Biochemist: The target is an HPt domain-containing protein from Rhodobacterales: MSLSASKQLPAGLPEVLRAAHDVFINLTTDRILQIEALTVAINKGEDPEPAAREIAQIAHKIAGVAGTLGYPDIGDLARSVEQSLKADILAGAPLQNWSSINPAIEDLLDAMEEVI

The starting binder is a nanobody, numbered sequentially along its chain: QVQLVESGGGLVQAGDSLRLSCAASGRGVNLGPMGWFRQALGKEREFVAVIIFINGITYYTDSVKGRFTISRDNAKNTVYLQMNSLKPEDTAVYYCARLLTNDPRYVYSPDDYHYWGQGTQVTVSS

Structure prediction before any mutation:
Amino acid sequence: MSLSASKQLPAGLPEVLRAAHDVFINLTTDRILQIEALTVAINKGEDPEPAAREIAQIAHKIAGVAGTLGYPDIGDLARSVEQSLKADILAGAPLQNWSSINPAIEDLLDAMEEVI
Amino acid sequence: QVQLVESGGGLVQAGDSLRLSCAASGRGVNLGPMGWFRQALGKEREFVAVIIFINGITYYTDSVKGRFTISRDNAKNTVYLQMNSLKPEDTAVYYCARLLTNDPRYVYSPDDYHYWGQGTQVTVSS
Repeated sequence: MSLSASKQLPAGLPEVLRAAHDVFINLTTDRILQIEALTVAINKGEDPEPAAREIAQIAHKIAGVAGTLGYPDIGDLARSVEQSLKADILAGAPLQNWSSINPAIEDLLDAMEEVI
Repeated sequence: QVQLVESGGGLVQAGDSLRLSCAASGRGVNLGPMGWFRQALGKEREFVAVIIFINGITYYTDSVKGRFTISRDNAKNTVYLQMNSLKPEDTAVYYCARLLTNDPRYVYSPDDYHYWGQGTQVTVSS
């Protein structure tokens, strides 16, 4: 059985970006689990503002690189999640729009699961 | 959301074998550890076994080592608990559960697991 398994780079991604791409993919499993655990905490009402800040931070990191690494849909979803969470925090009403943000997070997680 | 469905429970005699299945659906079915817990009548839910997806490492409570085997079928998103040499003290409701971290420090406590199945009864008569 062959143990050689190179993940194919997205179309048009230059080879010089392979290392960054592979790091992004390798982190994606843990980021999915982290975001899901934080949404469970928010839905239970367990310390929800720090959980929202942490999701926004993870989303910020994803949005900063995903498009460049060949995943513009993930990047756009992550930016939308980040911006929506931060806007509620800045307004002094964290998670006031949770009913629309939670489905957006689910869309982001679905997109992330497709690439791992 | 994640759904976990156990099956394979039943009434058996001491010394018999059973195989429990936990079918997982929803987000990240191949991510994070999957474990089995059991709850005997009048007792607290206790850890039985867990498999950590990313490295295949398994852990067992001492009373089942050598008799129970946890395994995973990646293609079916199903975790199994093969229970051999069953004893009356194995009688319990068996629950599968999903943990949203691969850090092995969190595998033992039911309070750390995020999703649970509804349970399947195992009864071992003497």

Where do they meet?

Structural biologist: On a mostly helical surface of the target, where hydrophobic Ile32, Leu33, Ala37, Leu109 and Ile116 lie among acidic Glu36, Glu106, Asp110 and Glu113. The nanobody engages it through CDR1 and CDR3. Both the complexes and the binding outcomes we discuss are computed, not measured.

Biochemist: What does G28H in CDR1 do?

Structural biologist: It is predicted to be beneficial. Glycine offers just a backbone hydrogen bond to the target's Glu113. Histidine hydrogen-bonds to Glu106 and Glu113 and rests against Ile32, Leu109 and Asp110, so its polar ring seems suited to this mixed surface. The binder's Arg27 loses contact with Leu109, but its Arg98 gains a salt bridge to the target's Glu36. This becomes the best design so far.

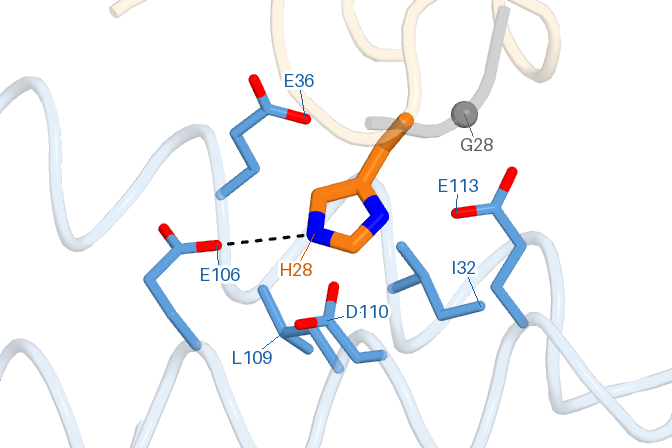
G28H near Ile32, Glu106, Leu109, Asp110 and Glu113, with the old side chain gray, the new one orange and target residues blue. In every panel, a dashed line is a polar contact in that particular model; the discussion ignores those that don't recur across predictions.

Biochemist: And L31I in CDR1 with L100I in CDR3?

Structural biologist: The pair is predicted to be strongly deleterious. Leu31 sits against the target's Ile32, Glu113 and Ile116, and Leu100 against Glu36 and Ala37. With the isoleucines, the binder cannot be placed reliably. Branching nearer the backbone may spoil the fit, though either change could be responsible.

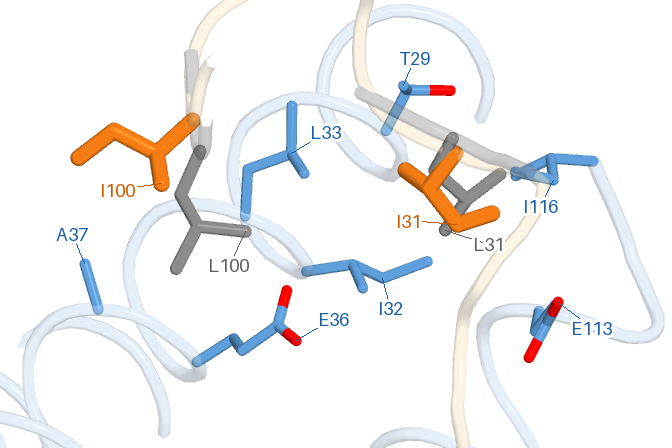
L31I and L100I with target residues including Ile32, Glu36, Ala37 and Ile116.

Biochemist: What about R27Y in CDR1 with Y115W in CDR3?

Structural biologist: That trial is predicted to be very damaging. Arg27 forms a salt bridge with the target's Asp110, and Tyr115 hydrogen-bonds to Glu36. The changes remove a charge and a hydroxyl, but no dependable complex emerges to show which matters.

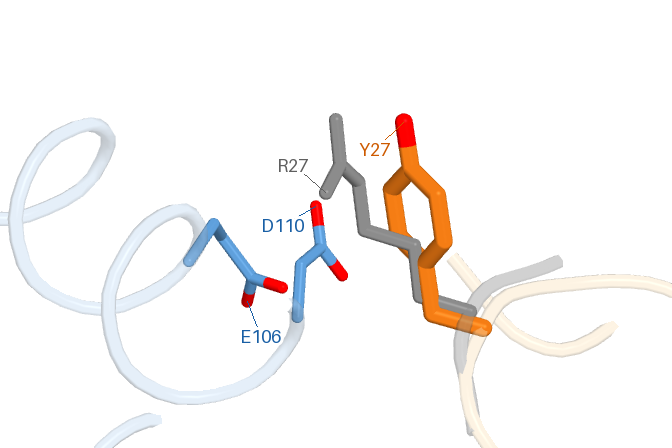
R27Y beside the target's Glu106 and Asp110.

Biochemist: Suppose we combine N30R in CDR1 with I57T in CDR2?

Structural biologist: Together they are predicted to be advantageous. Asn30 only grazes the target's Glu113, whereas arginine lies along it, forms a salt bridge and hydrogen-bonds to its backbone. Position 57 has no stable target contact either way. Arginine is the likelier contributor, although this trial cannot separate them. Both enter the best design so far.

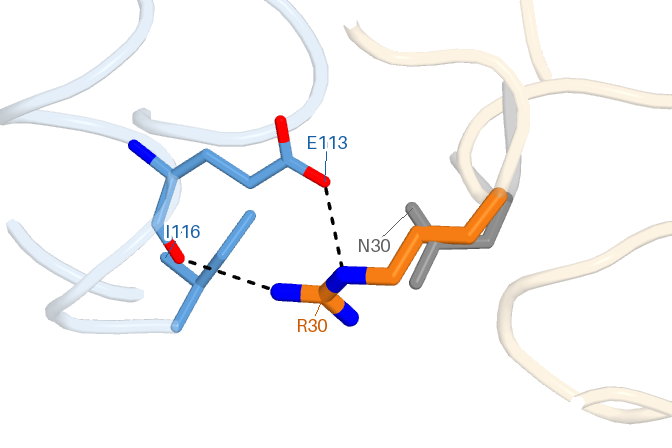
N30R beside the target's Glu113 and Ile116.

Biochemist: How does R30I with Y115G compare?

Structural biologist: It is predicted to be highly deleterious. Arg30's bonds to the target's Glu113 disappear, as does Tyr115's to Glu36, and neither replacement keeps a lasting contact. Losing polar partners for both glutamates plausibly explains it.

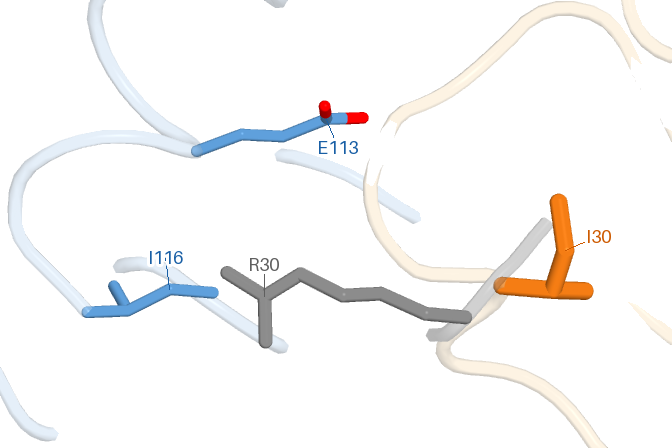
R30I near the target's Glu113 and Ile116.

Biochemist: What happens with G32L in CDR1?

Structural biologist: This change is predicted to be severely damaging. Glycine just brushes the target's Leu33, and with leucine the binder's position becomes uncertain. There may be no room for the side chain, or the loop may need glycine's backbone freedom.

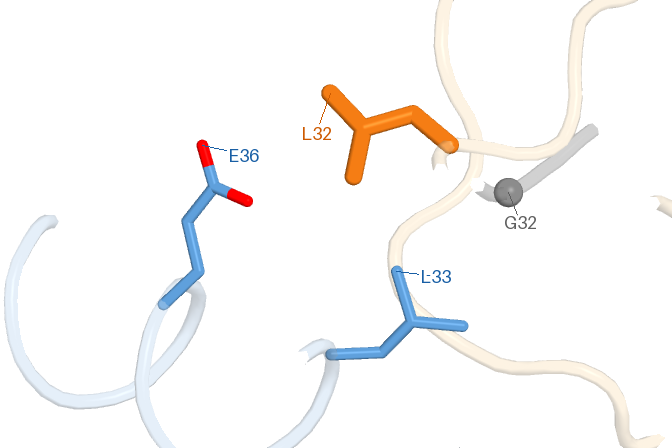
G32L near the target's Leu33 and Glu36.

Biochemist: And Y115R?

Structural biologist: It is predicted to be deleterious. Tyrosine's hydrogen bond to the target's Glu36 goes, and arginine finds no steady partner. A nearby acid evidently doesn't guarantee a salt bridge; the rigid ring may position a donor better than a flexible chain does.

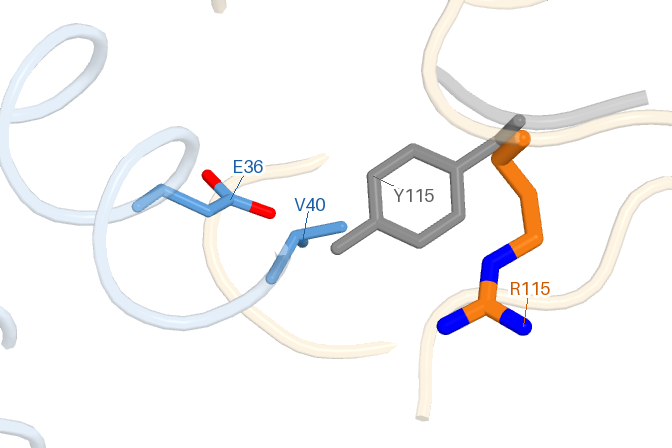
Y115R near the target's Glu36 and Val40.

Biochemist: How does H28N fare?

Structural biologist: Asparagine there is predicted to be very damaging. It only skims the target's Glu36, Leu109 and Glu113, losing histidine's packing and its bonds to Glu106 and Glu113. Polarity alone seems insufficient without the ring's reach and shape.

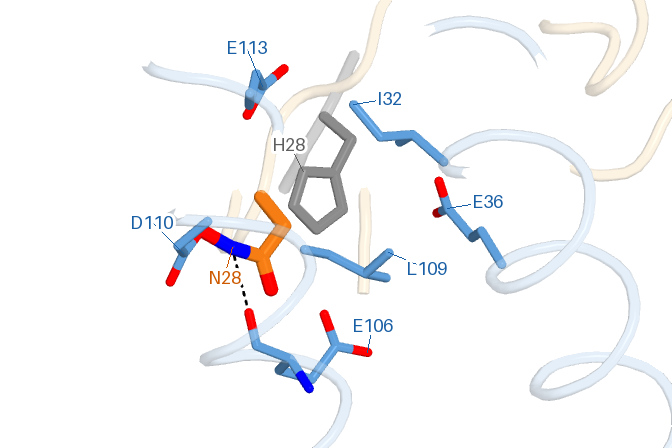
H28N among the target's Ile32, Glu36, Glu106, Leu109, Asp110 and Glu113.

Biochemist: What does L100Y do?

Structural biologist: It is predicted to be strongly deleterious. Both side chains contact the target's Leu33, Glu36 and Ala37, and the binder's Thr101 gains a hydrogen bond to the target's Asp30. However, the binder loses Arg30's bond to the Glu113 backbone and Tyr115's to Glu36. The larger ring may nudge the nanobody out of register.

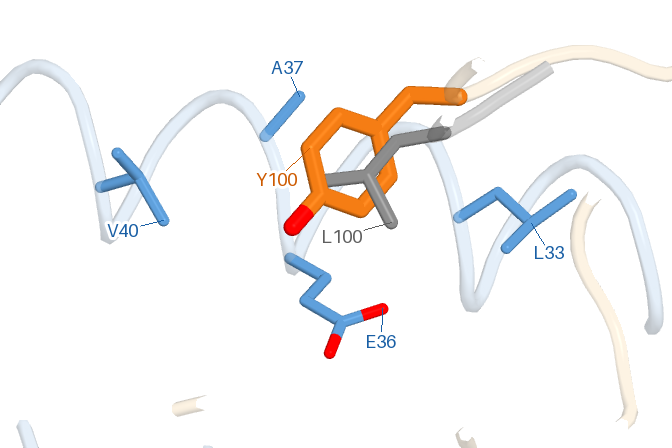
L100Y against the target's Leu33, Glu36, Ala37 and Val40.

Biochemist: What if H28G restores the original glycine?

Structural biologist: The reversal is predicted to be highly damaging. Histidine's contacts give way to a faint touch on the target's Glu36, and the binder's Arg30 loses its bond to the Glu113 backbone. Arg27 gains a salt bridge to the target's Asp107, apparently too little compensation. Histidine may also steady the surrounding loop.

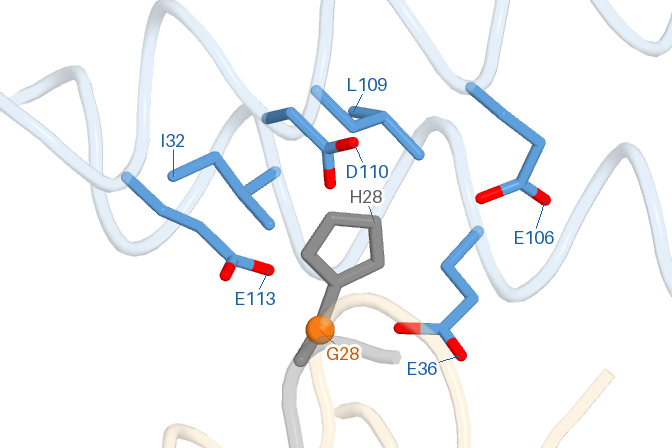
H28G among the target's Ile32, Glu36, Glu106, Leu109, Asp110 and Glu113.

Biochemist: And R27N?

Structural biologist: That is predicted to be neutral. Arginine's salt bridges to the target's Glu106 and Asp110 go, but asparagine still lies against Glu106 and hydrogen-bonds to it. A polar contact may suffice here. With no gain, the best design so far keeps arginine.

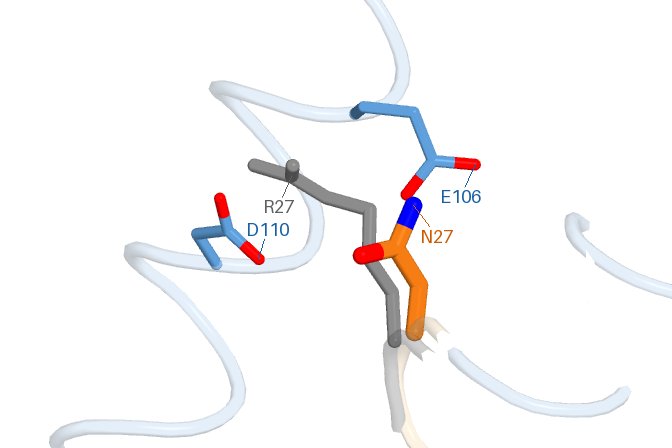
R27N beside the target's Glu106 and Asp110.

Biochemist: What about F53Q, I54K and N55G in CDR2?

Structural biologist: The set is predicted to be beneficial. Phe53 has no persistent target contact, Ile54 and Asn55 merely graze the target's Met1, and none of the replacements engages the target steadily. The contacts don't explain the gain. All three join the best design so far.

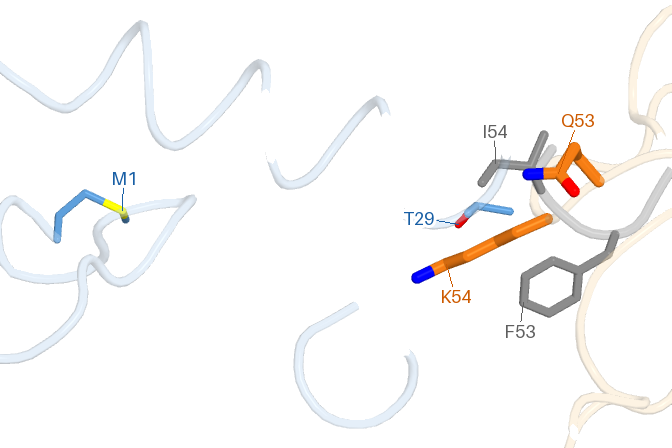
I54K and F53Q with the target's Met1 and Thr29.

Biochemist: How do R27S and G32D fare with N102Y in CDR3?

Structural biologist: The combination is predicted to be severely deleterious. Tyr102 settles against the target's Thr29 and Leu33, which asparagine only brushed, and Asp32, like glycine, scarcely meets Leu33. But Ser27 loses arginine's hold on Glu106 and Asp110, and the binder's His28 and Arg30 lose their bonds to Glu113. Those losses probably outweigh the new packing, though no single change can be blamed.

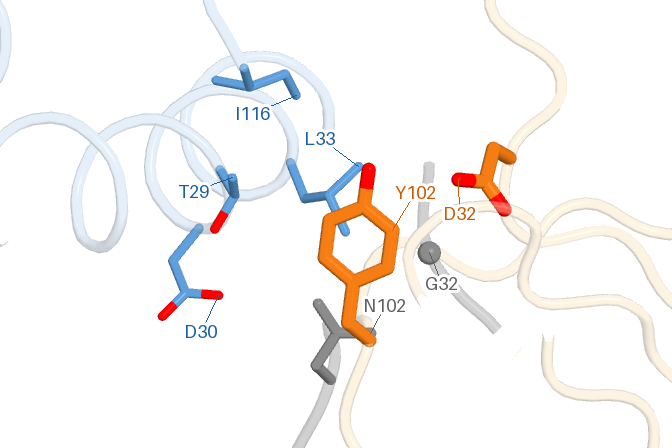
N102Y and G32D near the target's Thr29, Asp30, Leu33 and Ile116.

Biochemist: And L31D with R98L and L100T in CDR3?

Structural biologist: They are predicted to be very damaging, leaving no trustworthy binding arrangement. Aspartate replaces a leucine contacting the target's Ile32, Glu113 and Ile116, Leu98 cannot keep arginine's salt bridge to Glu36, and threonine offers less surface for Ala37. Any of these could contribute.

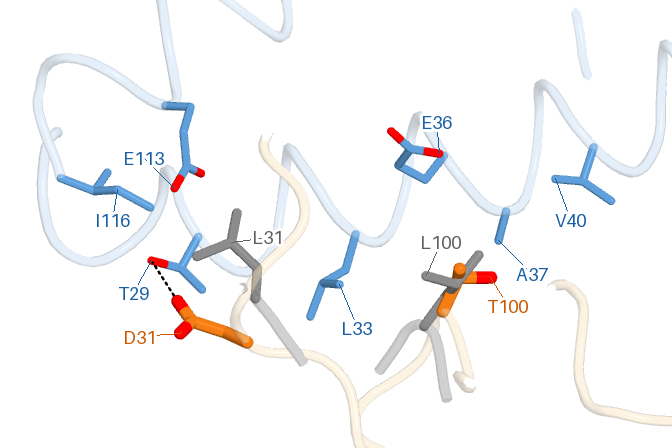
L31D and L100T with target residues including Glu36, Ala37, Glu113 and Ile116.

Biochemist: What about R27S and R30W with T101L in CDR3?

Structural biologist: This trial is predicted to be strongly deleterious. Ser27 hardly reaches the target's Glu106 and Asp110, and Trp30 loses arginine's bonds to Glu113 and the Ile116 backbone. Leu101, like threonine, only skims the target's Leu33, though the binder's Asn102 now rests against it. Removing two positive charges facing acids is a likely cause.

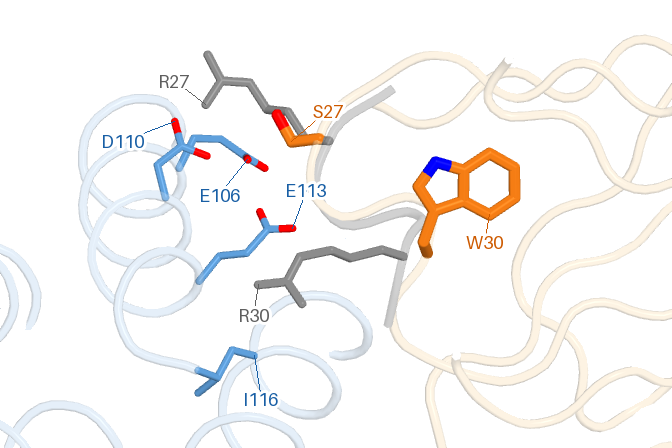
R30W and R27S near the target's Glu106, Asp110, Glu113 and Ile116.

Biochemist: Which design is best overall?

Structural biologist: The one carrying G28H, N30R, F53Q, I54K, N55G and I57T, predicted to be far better than the start, with a confidently modelled interface: QVQLVESGGGLVQAGDSLRLSCAASGRHVRLGPMGWFRQALGKEREFVAVIIQKGGTTYYTDSVKGRFTISRDNAKNTVYLQMNSLKPEDTAVYYCARLLTNDPRYVYSPDDYHYWGQGTQVTVSS

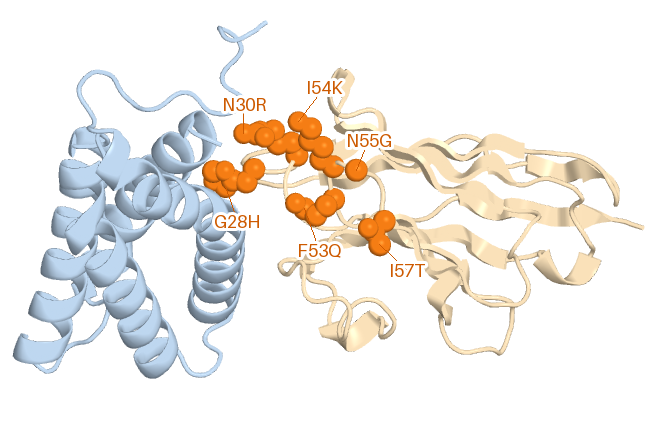
The final complex, with the target pale blue, the binder pale orange and side chains differing from the start as orange spheres.

Biochemist: So what does this target want from a binder?

Structural biologist: The predictions favor well-placed hydrogen-bond donors and positive charges for its acids, with snug packing between them. In CDR1, His28 spans the target's Glu106 and Glu113, Arg30 grips Glu113, and Leu31 covers Ile32 and Ile116, while position 27 accepts arginine or asparagine. In CDR3, Arg98 and Tyr115 bond to the target's Glu36, and Leu100 and His114 meet Ala37. The CDR2 changes accompany gains without making steady contacts.

On the binder, the predictions disfavor shrinking His28, putting leucine in place of Gly32, enlarging Leu100 to tyrosine and swapping Tyr115 for arginine. Hydrophobic replacements for Arg30 also look unfavorable, though they appear only alongside other changes. Avoid buying a new contact at the cost of the bonds to the target's Glu36 and Glu113.